The starting design was a 72-residue helical minibinder that could not be placed with confidence on its target, a YjgF-like protein from Tremellomycetes. All structures and binding changes described here came from computational modelling rather than measurement.

Target sequence: MSDPNRYTKPVPGQTPPPFLSSAIVSNGMVYTSGALGIGPDGKMVEGPIEGRVSAIMDNLEAVLKAHGSGLEHIVKSLIFITDYKNFDAINKVYTARMPKPPPARSCIGAATLPMGTDIEIEVIARVPGAKL

Starting design: DLEERARELVREQFERQLASAARANGGGISPEARRAARRELESNLGVYARTFSERASDEAELRREVKSQRFQ

Modelled complex:
């Protein structure tokens, strides 16, 4: 029997590594792992960073929906990047996909990211209808 | 057996994702970074393989499940 106050659900097409969950739901909130710019074919999206940001947002949306939430319920985001020259390109795609008012946010420079990619994003979102 | 097959398939999926990530970055991934990523995969490969082999009933199911694997 799963714990109703600490659980995870499968996300179609996105099997996480065995040492982490795609997200954990607790106290009406969804805490996601960082998402990468991997497309539906399981490959990193090539080309300009905007495509990888768009794929990240799609992946986060899938994770959130599998856990009873959605992008419109995001309250906090954390962005890891390797090069601040990409900041404007990232923000263009990011702001178009995020709810209004925009979530609380940090953007942090990292020396490296998984698979050598240039961006990773994680979020915290509300499960709508939860009574807190 | 399915566990050994899972090891092979997980390695193949990892290399596909690593290659696409190298192309996505325009300049590739340094040899040092590739070596580090491969060492990390090998350290966890047993856990991946056991997890997949315990869930799949045959090779066809195993192949489908491994294709959804995301590495971090």
């Amino acid at each position: 029997m799963s714990d109703p106050n600490r659980y995870t659900k499968p996300v179609p097409g996105q099997t996480p590594p065995p040492f982490l969950s795609s997200a954990i739901v607790s106290n009406g909130m969804v805490y996601t792992s960082g998402a990468l710019g991997i497309g539906p074919d399981g490959k990193m999206v090539e080309g300009p960073i905007e495509g990888r940001v768009s794929a990240i947002m799609d992946n986060l949306e899938a994770v959130l929906k599998a856990h009873g939430s959605g992008l419109e319920h995001i309250v906090k985001s954390l962005i890891f990047i390797t090069d601040y020259k990409n900041f404007d390109a990232i923000n263009k795609v990011y702001t178009a996909r995020m709810p209004k008012p925009p979530p609380a946010r940090s953007c942090i420079g990292a020396a490296t990211l998984p698979m050598g990619t240039d961006i990773e994003i994680e979020v915290i979102a509300r499960v709508p209808g939860a009574k807190l | 057996d399915l566990e050994e097959r899972a090891r092979e398939l997980v390695r193949e999926q990892f290399e596909r994702q690593l290659a696409s990530a190298a192309r996505a970055n325009g300049g590739g991934i340094s040899p040092e970074a590739r070596r580090a990523a491969r060492r990390e995969l090998e350290s966890n490969l047993g856990v991946y393989a056991r997890t997949f082999s315990e869930r799949a009933s045959d090779e066809a199911e195993l192949r489908r499940e491994v294709k959804s694997q995301r590495f971090q």

## Mutant 1

Predicted binding decreased with Q17T/A21M/R70S. These mutations in the binder's first helix and C-terminal tail left the pose as uncertain as before, so no contacts could explain the decline. The starting design was kept.

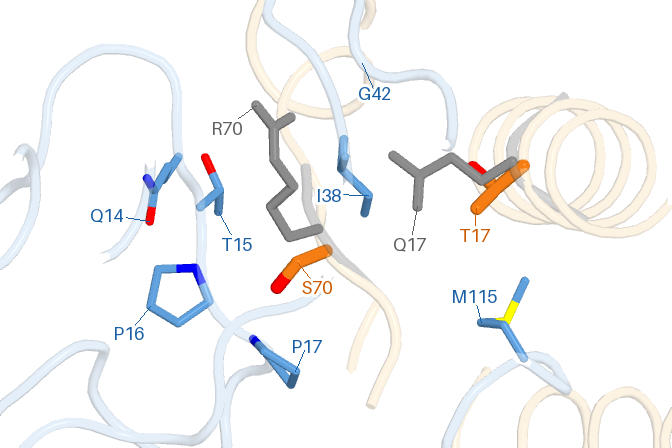
R70S and Q17T near target Q14, T15, I38 and M115, with old side chains in gray, new ones in orange and target residues in blue. In every panel, a dashed line is a polar contact in that particular model; a bond that most other predictions lack is treated as absent in the text.

## Mutant 2

For the binder carrying N25Q, predicted association was favored over that of the starting design. A defined pose emerged, in which Q25, in the loop after helix 1, hydrogen-bonded to the backbone of target G116 and D118 and rested against T117 and D118. Glutamine's extra methylene probably brought the amide within reach of that backbone. N25Q was carried forward.

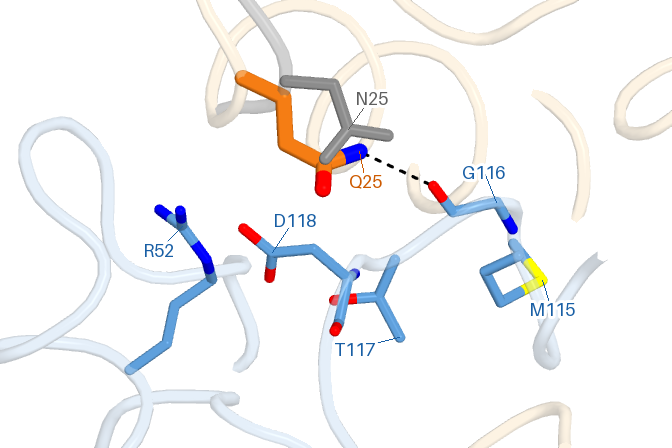
N25Q with target R52 and M115 through D118.

## Mutant 3

Binding was modelled for Q17L/E32R/R39S, and the result was a large gain over the best design so far. In helix 1, Q17 had only grazed target M115, whereas L17 packed against both I38 and M115, a nonpolar patch suited to leucine. In helix 2, R32 reached target T112 where E32 had made no lasting contact, and position 39 stayed off the interface. Binder S20, F52 and S68 gained packing, although S68 and R70 lost hydrogen bonds. The new hydrophobic contact plausibly helped, but the three mutations were not separated, and all were retained.

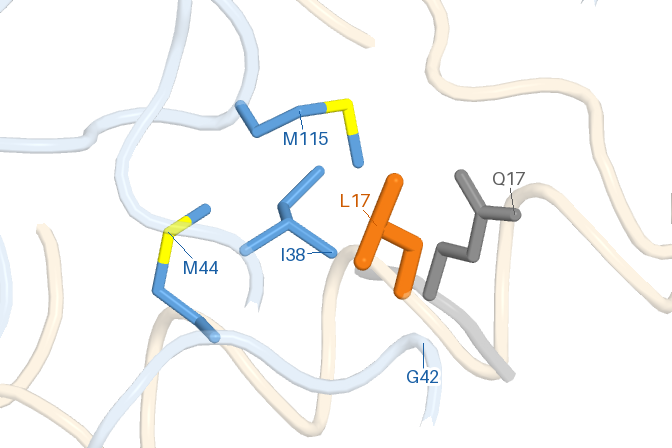
Q17L with target I38, M44 and M115.

## Mutant 4

Predicted binding decreased with E40F/A49V, both in helix 2. F40 lay against target F19, which E40 had scarcely reached, and position 49 made no stable contact as either residue. The contacts did not explain the loss, and the mutant was discarded despite its new aromatic pairing.

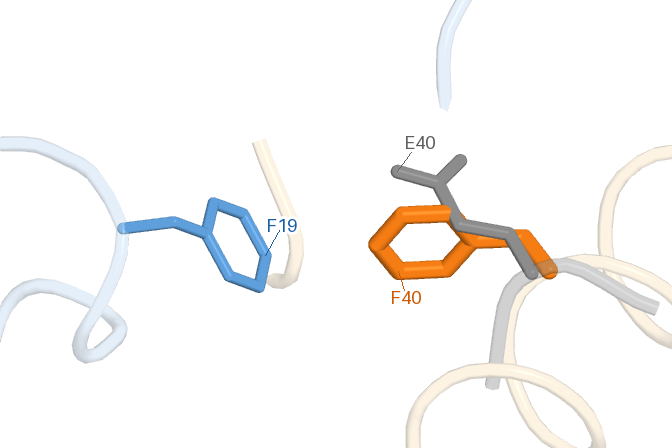
E40F with target F19.

## Mutant 5

With S57E/S68N/R70L, predicted association was strongly disfavored relative to the best design so far, and the pose became uncertain. Binder S57 had been off the interface, while S68, ending helix 3, had contacted target G13 and T15. In the tail, R70 had lain along target Q14 and I38 and hydrogen-bonded to N59, a bond that leucine's side chain cannot make. The mutations were dropped.

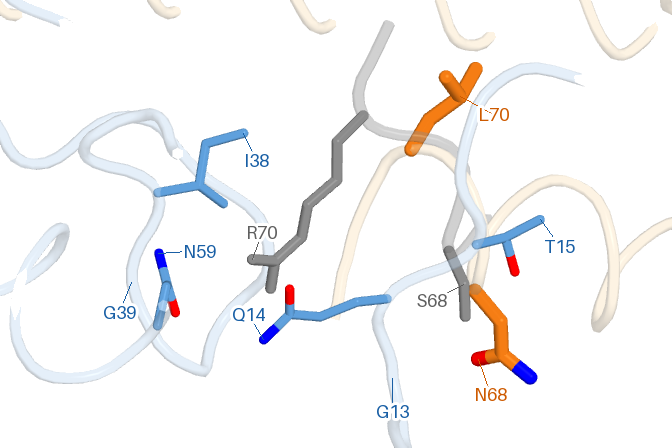
R70L and S68N laid onto the earlier design's pose, with target G13, Q14, T15, I38 and N59.

## Mutant 6

Modelling S57E/S68N/Q69L gave approximate parity with the best design so far, which was kept. E57 stayed clear of the target, and N68 preserved the backbone pairing with target T15 while packing against G13 and Q14. L69 traded a hydrogen bond to the target P16 backbone for packing on T15. Binder R70 exchanged its bond to target N59 for bonds to the G13 and T15 backbone. Because S57E/S68N was tolerated here, R70L was the likeliest cause of the previous loss.

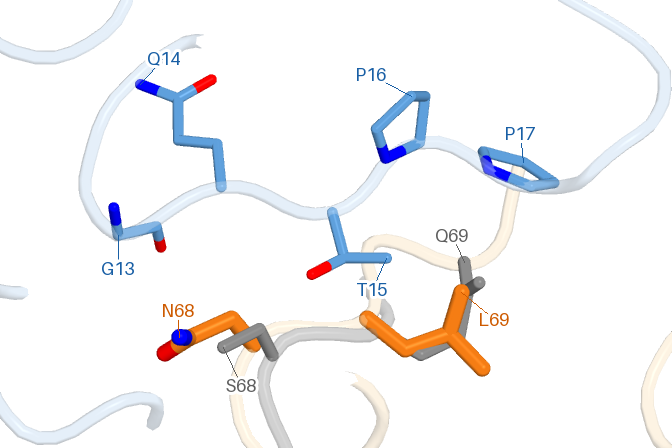
S68N and Q69L with target G13 through P17.

## Mutant 7

Predicted binding fell sharply with V47M/Y48W/E65L. The larger helix 2 residues kept the same target partners, P18 for M47 and P17, P18 and F19 for W48. In helix 3, the L65 backbone bonded to target T15, which E65 had only brushed. However, binder Q69 and R70 lost hydrogen bonds, Q72 left target L36, and binder R16 approached the like-charged target K43. The added bulk may have shifted the binder, and the mutant was set aside.

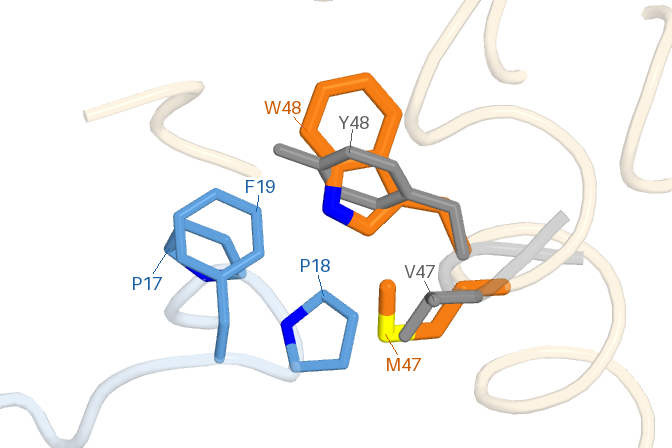
Y48W and V47M with target P17, P18 and F19.

## Mutant 8

For I29V/S68N, predicted association was much less favorable than for the best design so far. V29, in the loop before helix 2, still touched target G116, but nearby binder R32 and A33 both lost target T112. N68 made the same contacts as in mutant 6, so suspicion fell on the shorter valine, which may have supported this corner less well. Neither mutation was adopted.

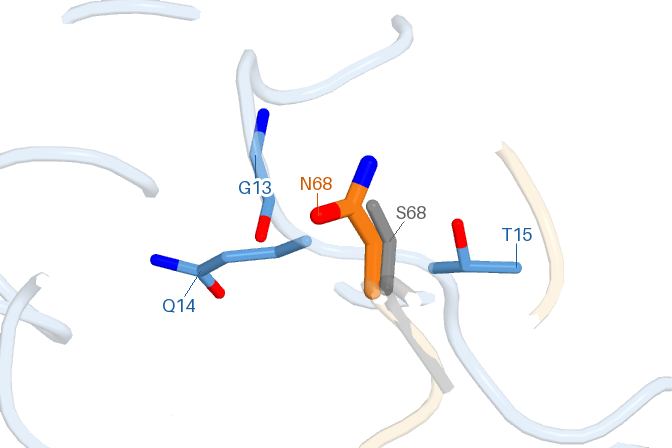
S68N with target G13, Q14 and T15.

## Mutant 9

Binding was computed for R23G/A24K/N44Y, and the result was a large loss with no reliable pose. At the end of helix 1, R23 had formed a salt bridge with target E46. A24 had nestled against target M44 and E46, its backbone bonded to G47 and R52, while N44 in helix 2 had touched target F19. Glycine removed the charge pair, and lysine may have been crowded and repelled near target R52. The mutant was not kept.

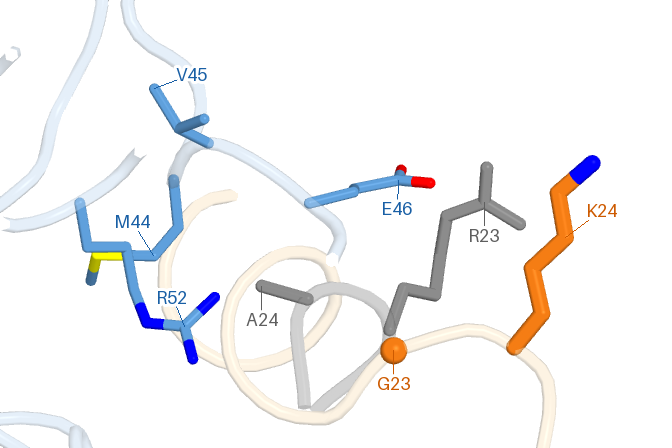
A24K and R23G laid onto the earlier design's pose, with target M44, V45, E46 and R52.

## Mutant 10

Predicted binding dropped steeply with S20N/Q25N/R70G, and the binder could no longer be placed reliably. S20 in helix 1 had packed against target K43 and bonded to the M44 backbone. Q25N reversed the earlier lengthening, and R70G removed the side chain that had reached target Q14, I38 and N59. Any of the three could have contributed, and none was retained.

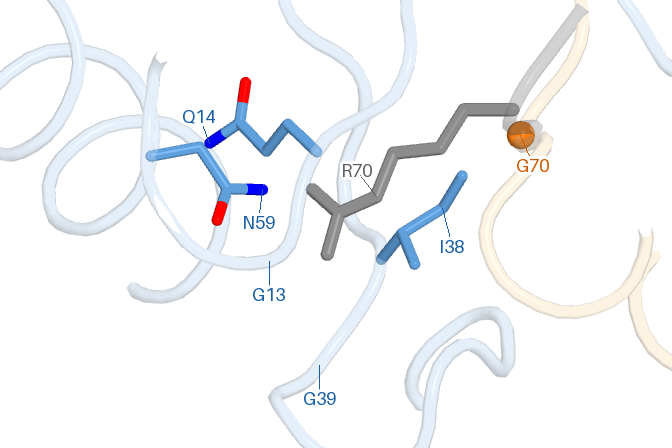
R70G with target Q14, I38 and N59.

## Mutant 11

For the binder carrying R23K/E65N/Q72Y, predicted association was strongly disfavored relative to the best design so far. K23 preserved the salt bridge with target E46, and N65, like E65, hardly met T15. The terminal Q72 had packed against target P17 and L36 and bonded to the G34 backbone, whereas Y72 lay against P16, P17 and L20 without that bond. Binder L17 also lost target I38 and M115, suggesting wider displacement. The mutant was discarded.

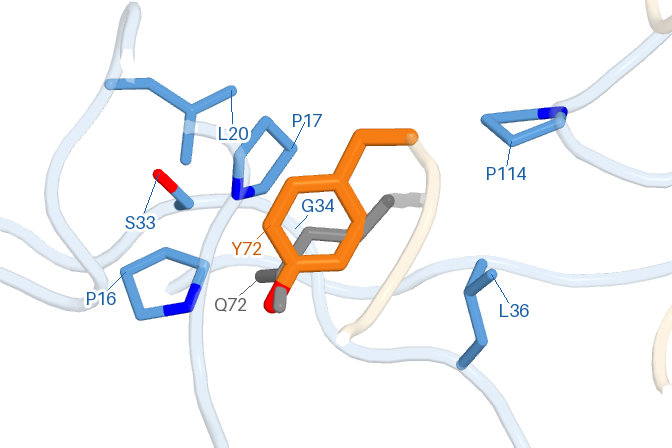
Q72Y with target P16, P17, L20, G34 and L36.

## Mutant 12

Modelling Q25R/S68R/Q69F showed a large loss of binding and no dependable pose, so it was dropped. Three polar residues that had bonded to the target backbone, Q25 at G116 and D118, S68 at T15 and Q69 at P16, all became bulkier. Those closely approached sites may have lacked room, and the proximity of target D118 to the new charge at binder position 25 did not rescue the combination.

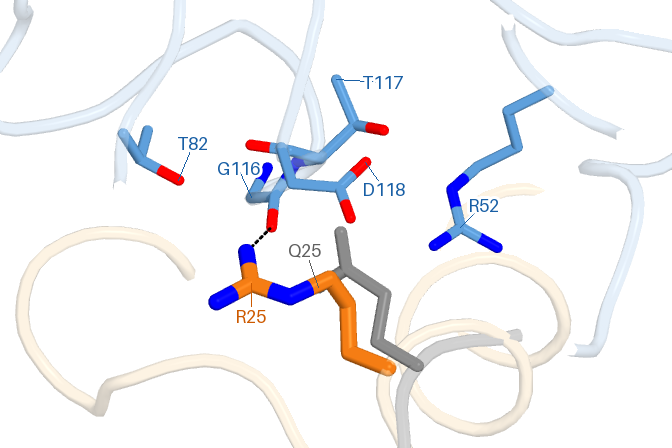
Q25R with target R52, G116, T117 and D118.

## Mutant 13

Predicted binding was essentially unchanged with E65I/Q69L. The I65 backbone bonded to target T15, and L69 again packed against T15 in place of the bond to P16. Binder S68 and R70 also gained bonds to target T15, but L17 and R32 lost their packing. These changes may have offset each other, and the best design so far stood.

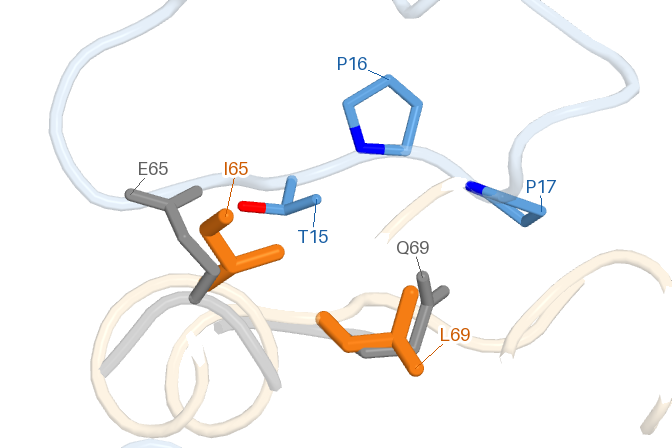
Q69L and E65I with target T15, P16 and P17.

## Mutant 14

With E65I/S68N, predicted association was favored over the best design so far. I65 again made the backbone bond to target T15 that E65 had lacked. N68 kept the backbone pairing with T15 and extended serine's packing on target G13 and T15 to include Q14, while binder F52 gained target P18. Helix 3 apparently fitted this loop more closely. Neither mutation had helped in other combinations, so the gain was credited to the pair, and both were carried forward.

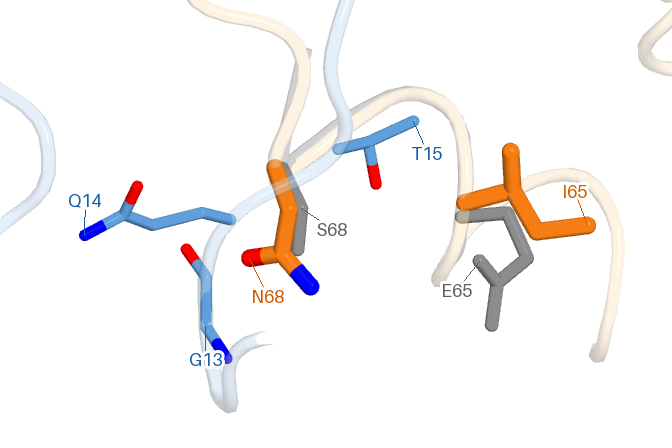
S68N and E65I with target G13, Q14 and T15.

## Mutant 15

Binding was computed for L17K/F52L/Q69N, and the result was a large loss relative to the best design so far, with an uncertain pose. Lysine put a charge where L17 had met target I38 and M115. Leucine replaced the helix 2 ring that had covered target T15 and P18, and asparagine shortened a residue that had bonded to the T15 and P16 backbone. Each was a plausible liability, and none was kept.

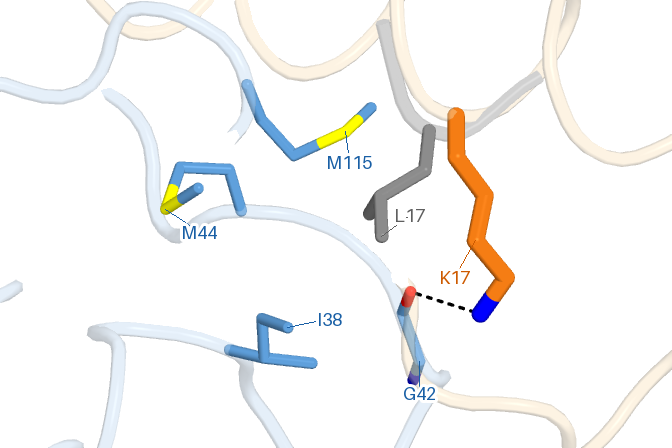
L17K with target I38, M44 and M115.

## Mutant 16

Predicted binding decreased greatly with L18E/A24G/I65F. In helix 1, E18 largely gave up leucine's packing on target M115, which binder L17 also lost. G24 still bonded to target R52 but lacked alanine's packing on M44 and E46 and its backbone bond to G47. F65 retained the bond to target T15. Weakened nonpolar packing along helix 1 was a likely cause, and the mutant was discarded.

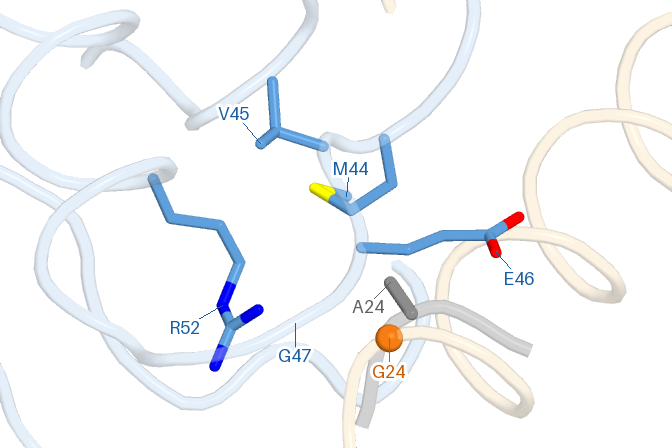
A24G with target M44, E46, G47 and R52.

## Final design and target preferences

The best design overall was mutant 14, carrying Q17L/N25Q/E32R/R39S/E65I/S68N. It had a confidently modelled interface and far better predicted binding than the starting design.

Final design: DLEERARELVREQFERLLASAARAQGGGISPRARRAARSELESNLGVYARTFSERASDEAELRRIVKNQRFQ

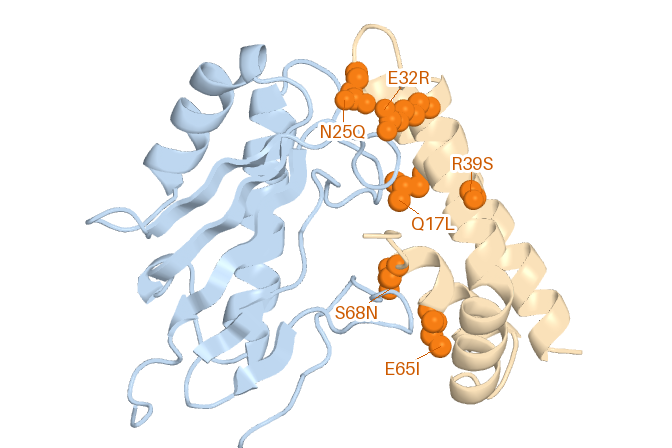
The whole final complex, with the target in pale blue, the binder in pale orange and side chains that differ from the start as orange spheres.

The predictions favored a nonpolar cluster around target M115, supplied by binder F14, L17, L18, A21 and F71 and extending to target I38 and M44. Beside it, they favored a small alanine at binder position 24, a positive residue at 23 facing target E46, and glutamine at 25 to reach the target G116 and D118 backbone. Q25 was the only residue whose benefit was shown in isolation. Binder I29, R32 and A33 covered target G116 and T112.

Along the target loop from G13 to F19, the preferred arrangement combined packing by binder V47, Y48, T51 and F52 with backbone bonds from I65 and N68. In the tail, it kept the long polar side chains of R70 and Q72 for target N59 and G34, while position 69 tolerated leucine as well as glutamine.

Mostly on the evidence of combined mutations, the predictions argued against charges at binder positions 17 and 18, glycine or lysine at 24, asparagine or arginine at 25, shortening I29, replacing R70, and adding bulk at 47, 48 or 72.